Side-chain replacements in a nanobody directed at a PIN-family toxin

A helical asparagine near the target's N-terminus lay beneath the starting nanobody's CDR3 loop, which met it through both backbone and side chains. The target was a putative bacterial toxin-antitoxin system toxin component of the PIN family. All structures and binding effects described here were computed, not measured.

Target sequence: MPRVRVVLDTNILVCALITKNTPPDELYQAWLRNDIELVTSDAQIDEVTDVLARPRLRKFVDSDEAAQMVAAIHRHAVVLSGVPVTKRSPDPKDDPILAVAVAGNAELVVSGDRSDMLALGDVEGIPILSAREALSIALKAKSSDDA

Starting nanobody: QVQLVESGGGLVQAGGSLRLSCAVSGRNFYIAAAGWFRQAPGKEREFVATIIYSGDETLYADSVKGRFTISRDTAKNMVFLQMNSLKIEDTALYYCAVLVLEFIGSSSGIVLNEYWGQGTQVTVSS

Structure prediction before any mutation:
Amino acid sequence: MPRVRVVLDTNILVCALITKNTPPDELYQAWLRNDIELVTSDAQIDEVTDVLARPRLRKFVDSDEAAQMVAAIHRHAVVLSGVPVTKRSPDPKDDPILAVAVAGNAELVVSGDRSDMLALGDVEGIPILSAREALSIALKAKSSDDA
Amino acid sequence: QVQLVESGGGLVQAGGSLRLSCAVSGRNFYIAAAGWFRQAPGKEREFVATIIYSGDETLYADSVKGRFTISRDTAKNMVFLQMNSLKIEDTALYYCAVLVLEFIGSSSGIVLNEYWGQGTQVTVSS
Repeated sequence: MPRVRVVLDTNILVCALITKNTPPDELYQAWLRNDIELVTSDAQIDEVTDVLARPRLRKFVDSDEAAQMVAAIHRHAVVLSGVPVTKRSPDPKDDPILAVAVAGNAELVVSGDRSDMLALGDVEGIPILSAREALSIALKAKSSDDA
Repeated sequence: QVQLVESGGGLVQAGGSLRLSCAVSGRNFYIAAAGWFRQAPGKEREFVATIIYSGDETLYADSVKGRFTISRDTAKNMVFLQMNSLKIEDTALYYCAVLVLEFIGSSSGIVLNEYWGQGTQVTVSS
């Protein structure tokens, strides 16, 4: 069975490092186990790096672990370059991540923001889900493979 | 907005036990760290216990080590303080505090905010 291709919001990746045993952490661990495929872009990798460097967050993120996440993304994720961004959301700050999902043929987008991103419901047929909902899909796919 | 509601305080005899609870509610947040602090009349607020969610690392004040246990239930957004072998000097107003990651918009809209409860009274009698 091919792995589910996912786009994870930047804040999902950041939360995975700061708050263990949550749906964001479990999704990140599922990617490390090769249970899902991560689609991202050069722009998003820069954004993750910038957020993780914020002084107030650094106390809660081990610097080696942060470097390992970024290195793992470069090595093992599907990394897109030059993704054209078009308007798809009422909040234009969402448009780059939605563009990555479309350009990378993602099967779902994971967001922590219940207001703008989750309210869209989908982008060009790609569902936008909470971390908990996305984790349920990943667990169901694993169970089907076991049968 | 994140809100904290503490419960479980009360009057107990020395040697007894109490369990304090802290319910954290709100939208679009994850707890990064939680702690319990206490303040006796005429004294400064003092650290009691903390838990860091990135690795479940706990830290305790020397005066409570071995007697108090901090824990969390992430699914319910609850933080607990189990207090055993209570002493008269444990009498204080106990505060829950959390440091939370809040989402404020799109993919990188994340901030770290500190919230405190109103406190719950623990009174230990001889």

Residues were numbered sequentially along each chain, without an antibody numbering scheme. Each variant was built on the incumbent, the best design so far, and compared with it.

(1) Y30→S, in CDR1, gave a probable loss in predicted affinity. The tyrosine had rested against target residues C15, T19, T22 and P24, whereas serine only grazed C15 and T19. Hydrogen bonds from the binder's CDR3 to target N11 and E47 also disappeared. The patch appeared to need a larger side chain, and the starting design was retained.

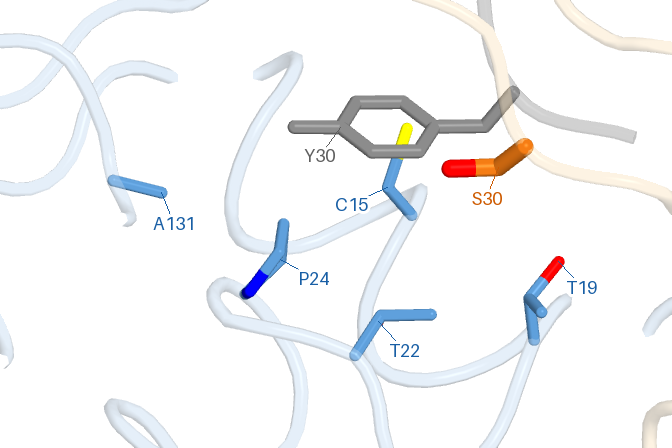
Y30→S beside target C15, T19, T22 and P24, with the old side chain gray, the new one orange and target residues blue. The close-ups each come from a single predicted structure, whose polar contacts are dashed; the text counts only contacts that most of the models share.

(2) The binder received Y53→F/L99→D, and predicted binding was about the same. In CDR2, phenylalanine preserved the contact with target T19 and the backbone hydrogen bond to K20, suggesting that the hydroxyl mattered little. In CDR3, aspartate stayed against target F60 and added a salt bridge to K59, yet the pair brought no net benefit. Neither replacement was kept.

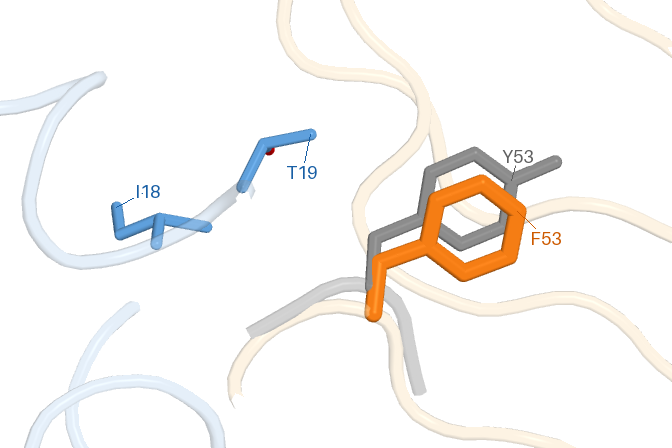
Y53→F beside target I18 and T19.

(3) The predicted outcome of Y30→W/I110→W was a large loss of binding. The complex could no longer be modelled reliably. The binder's I110, in CDR3, had lain against target N11, with its backbone hydrogen-bonded to R54. Tryptophan may have been too bulky there, at position 30, or at both.

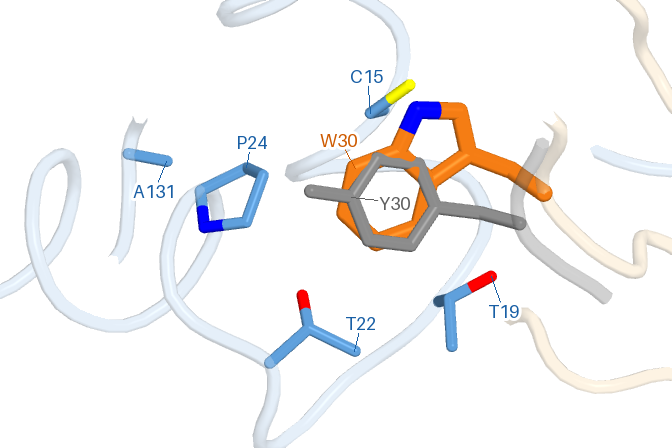
Y30→W with target C15, T19, T22 and P24.

(4) Y30→W/S54→Y produced a steep fall in predicted affinity, again without a dependable structure. The binder's S54, in CDR2, had sat against target I18 and shared a backbone hydrogen bond with it, a close approach that might not accommodate a ring. Tryptophan at binder position 30 was common to this variant and the previous one, but was never tested alone.

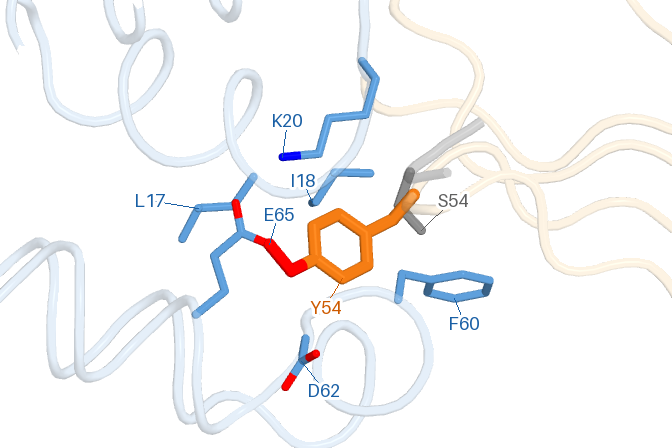
S54→Y among target L17, I18, K20 and F60.

(5) With S106→G/I110→S in CDR3, predicted binding declined sharply and the nanobody's placement became uncertain. The binder's S106 had touched target K93 and made a backbone hydrogen bond to N11. Shrinking both side chains may have removed packing and loosened the loop, although their separate effects were unknown.

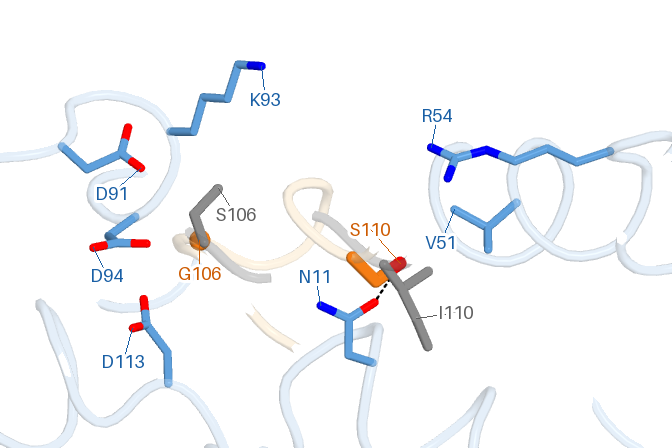
S106→G/I110→S near target N11, V51, R54, K93 and D94.

(6) The outcome of F103→E, also in CDR3, was a large predicted loss of binding, with no trustworthy model of the complex. The phenylalanine had fitted against target N11, C15 and G112. Glutamate presumably gave up that nonpolar packing and put a charge where it was poorly solvated.

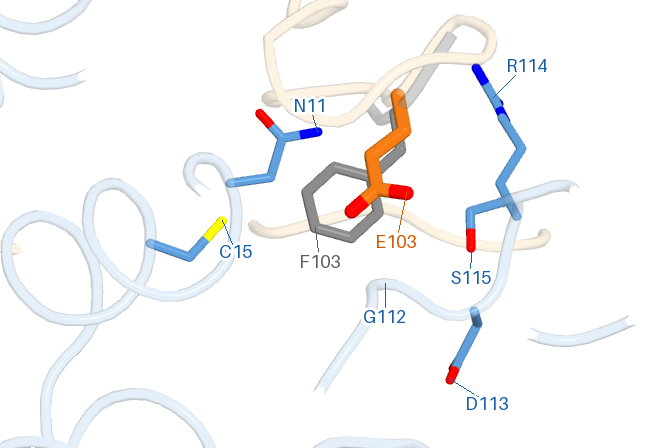
F103→E with target N11, C15, G112 and D113.

(7) S107→G, in CDR3, yielded a probable gain in predicted affinity. Glycine lost the serine's hydrogen bond to target E47, but kept the backbone pairing with N11 and added a backbone bond to D9. Nearby, binder G105 gained a bond to target N11, and binder S106 one to target D94. Glycine's flexibility may have let the loop settle closer, outweighing a second lost bond to E47, from binder S108, and a like-charge approach of binder R27 to target R114. This variant became the incumbent.

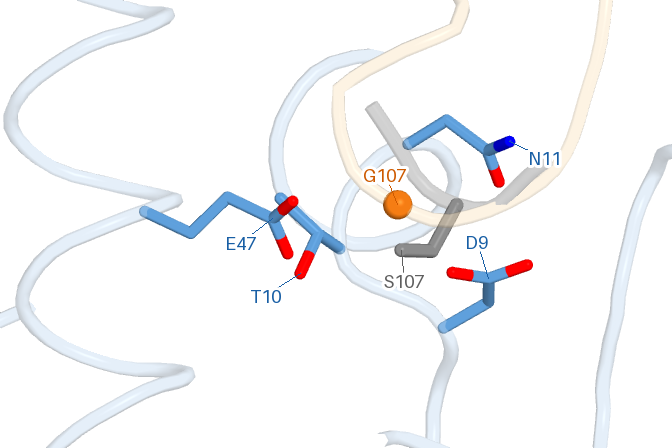
S107→G beside target D9, T10, N11 and E47.

(8) The next change was I52→L/L99→E, and predicted binding improved. In CDR2, leucine rested against target F60, which isoleucine had only brushed. Glutamate kept its own contact with F60 and formed a salt bridge to target K59. Its extra methylene might suit this dual role better than the aspartate of variant 2, but the accompanying replacements differed. Both changes were carried forward.

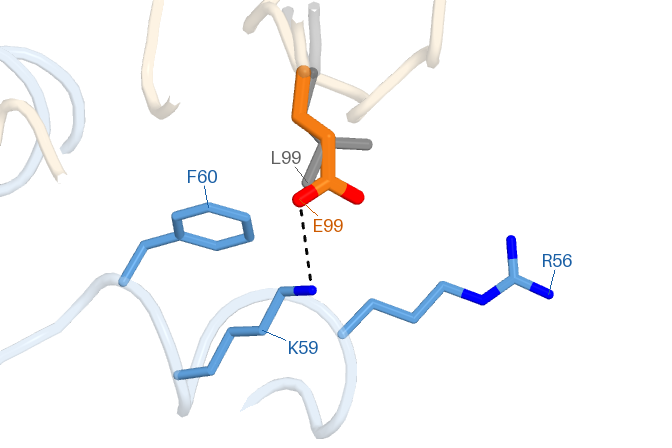
L99→E with target R56, K59 and F60.

(9) For F103→Y/S108→R, the prediction was a large loss of binding. Tyrosine retained target N11 and G112 but exchanged C15 for D113. Arginine formed a salt bridge with target E47, while the serine's backbone bonds to E47 and R54 vanished. Binder G105 and S106 also lost hydrogen bonds, suggesting that one or both larger residues had displaced the loop.

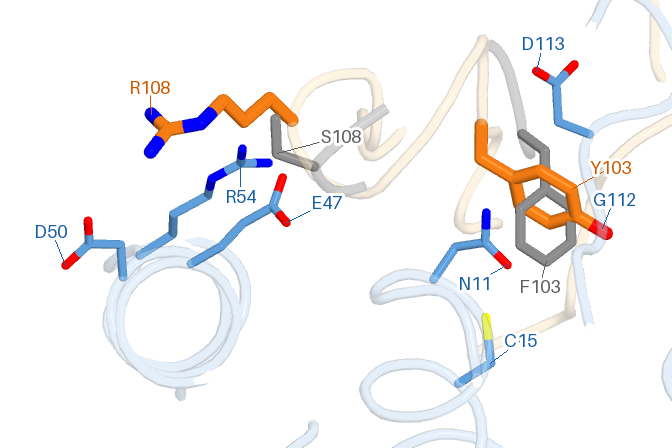
F103→Y/S108→R among target N11, C15, E47, R54 and D113.

(10) N28→Q/I110→L raised the predicted affinity. In CDR1, the longer glutamine kept its contact with target R114 and reached that residue's backbone with a hydrogen bond. Leucine preserved the contacts with target N11 and R54 and extended to V14 and C15. Binder F103 gained contact with target I12, while binder L112 left target L57. Either replacement could have supplied the benefit, and both entered the incumbent.

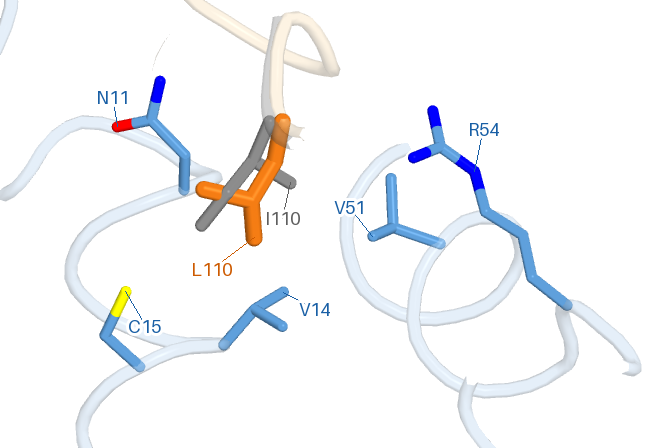
I110→L with target N11, V14, C15, V51 and R54.

(11) After S54→D/F103→H, predicted binding declined steeply and no reliable complex emerged. The serine's backbone had bonded to target I18 and K20, and the phenylalanine had covered target N11, I12, C15 and G112. Histidine's polarity fitted the pattern of earlier losses at binder position 103, although the new charge at 54 may also have contributed.

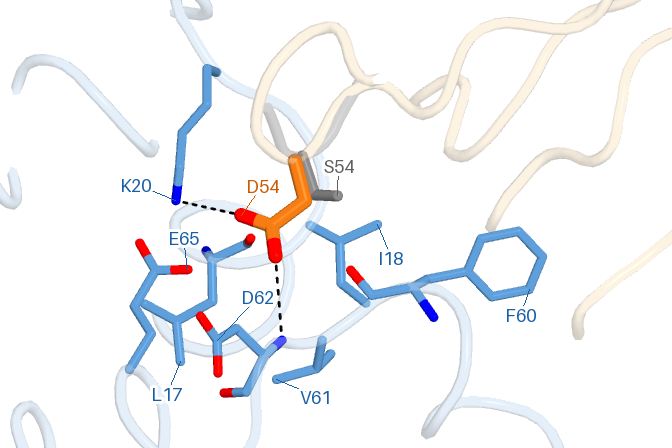
S54→D near target I18, K20, D62 and E65.

(12) The predicted result of E99→Q was a loss of binding. Glutamine still lay against target F60, but a neutral hydrogen bond replaced the salt bridge to K59. Because the two side chains are similar in size, the comparison suggested that the charge itself helped. Glutamate was retained.

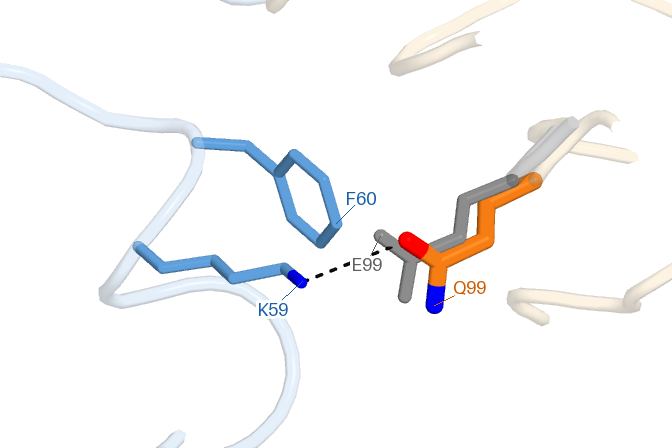
E99→Q beside target K59 and F60.

(13) L52→Y/L101→M probably cost affinity, according to the prediction. Tyrosine still met target F60, and methionine, in CDR3, still met target C15 and I18, so the direct contacts did not explain the result. Elsewhere, binder E99 switched its salt bridge from target K59 to R56, and binder L110 lost target C15. Both leucines stayed.

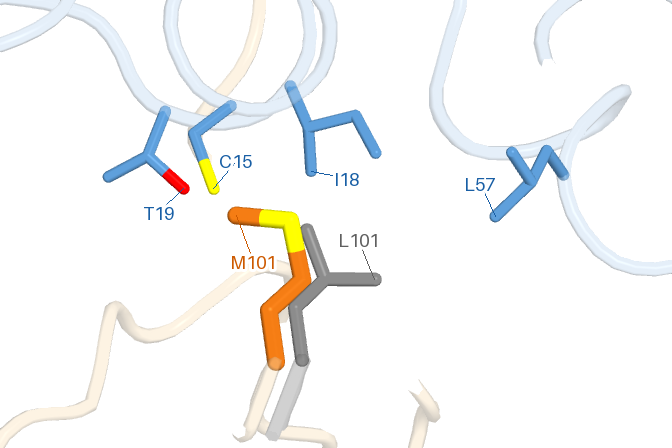
L101→M with target C15, I18, T19 and L57.

(14) When S106→T was introduced, predicted binding declined. Threonine kept the hydrogen bond to target D94 and the packing against D94 and M117, but lost the bond to the K93 backbone. Binder L110 again lost target C15. The added methyl group may have shifted a closely fitted turn.

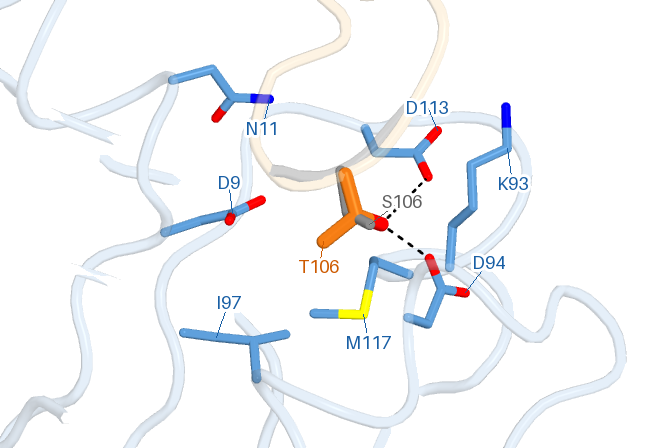
S106→T among target K93, D94, I97 and M117.

(15) The outcome of E99→I/S108→H was a large predicted loss of binding. Isoleucine touched target F60 but could not pair with K59. Histidine bonded to target D9, N11, K93 and D94, far from the serine's contacts at E47 and R54. The loop had evidently rearranged, with binder F103, G105 and S106 each losing a contact, and the new bonds apparently did not compensate.

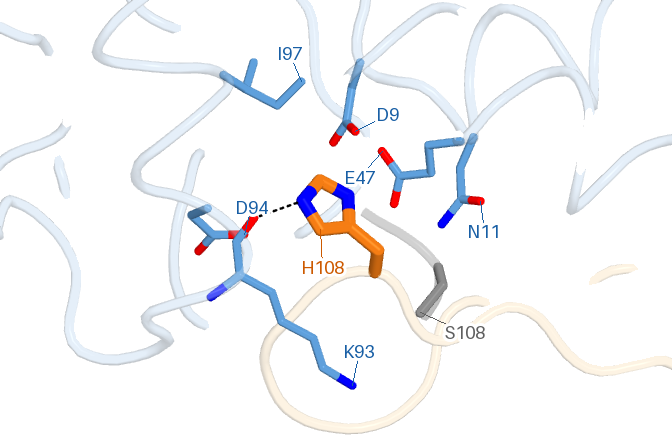
S108→H, with the old binder laid onto the new pose, near target D9, N11, E47, K93 and D94.

The best design was variant 10, carrying N28→Q/I52→L/L99→E/S107→G/I110→L. Its interface was modelled with confidence, and its predicted binding was far better than that of the start.

Final nanobody: QVQLVESGGGLVQAGGSLRLSCAVSGRQFYIAAAGWFRQAPGKEREFVATILYSGDETLYADSVKGRFTISRDTAKNMVFLQMNSLKIEDTALYYCAVEVLEFIGSGSGLVLNEYWGQGTQVTVSS

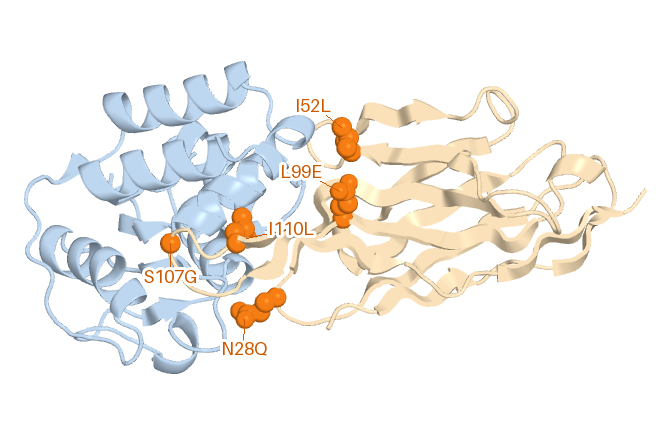
The final complex, with the target pale blue, the binder pale orange and side chains that differ from the start as orange spheres.

The predictions favored a compact CDR3 turn around target D9, N11, E47 and D94, with serine at binder position 106, glycine at 107 and, less certainly, serine at 108. They also favored ring packing beside target C15, from binder Y30 and F103, and a glutamate at binder position 99 that met target F60 while pairing with K59. Leucines at binder positions 52 and 110 and glutamine at 28 were favored as parts of paired replacements, while L101 and a small residue at 54 covered target I18. The changes to avoid were serine at 30, glutamate at 103, glutamine at 99 and threonine at 106. On evidence from pairs alone, the predictions also disfavored tryptophan at 30 or 110, tyrosine or histidine at 103, and larger residues at 54 or 108.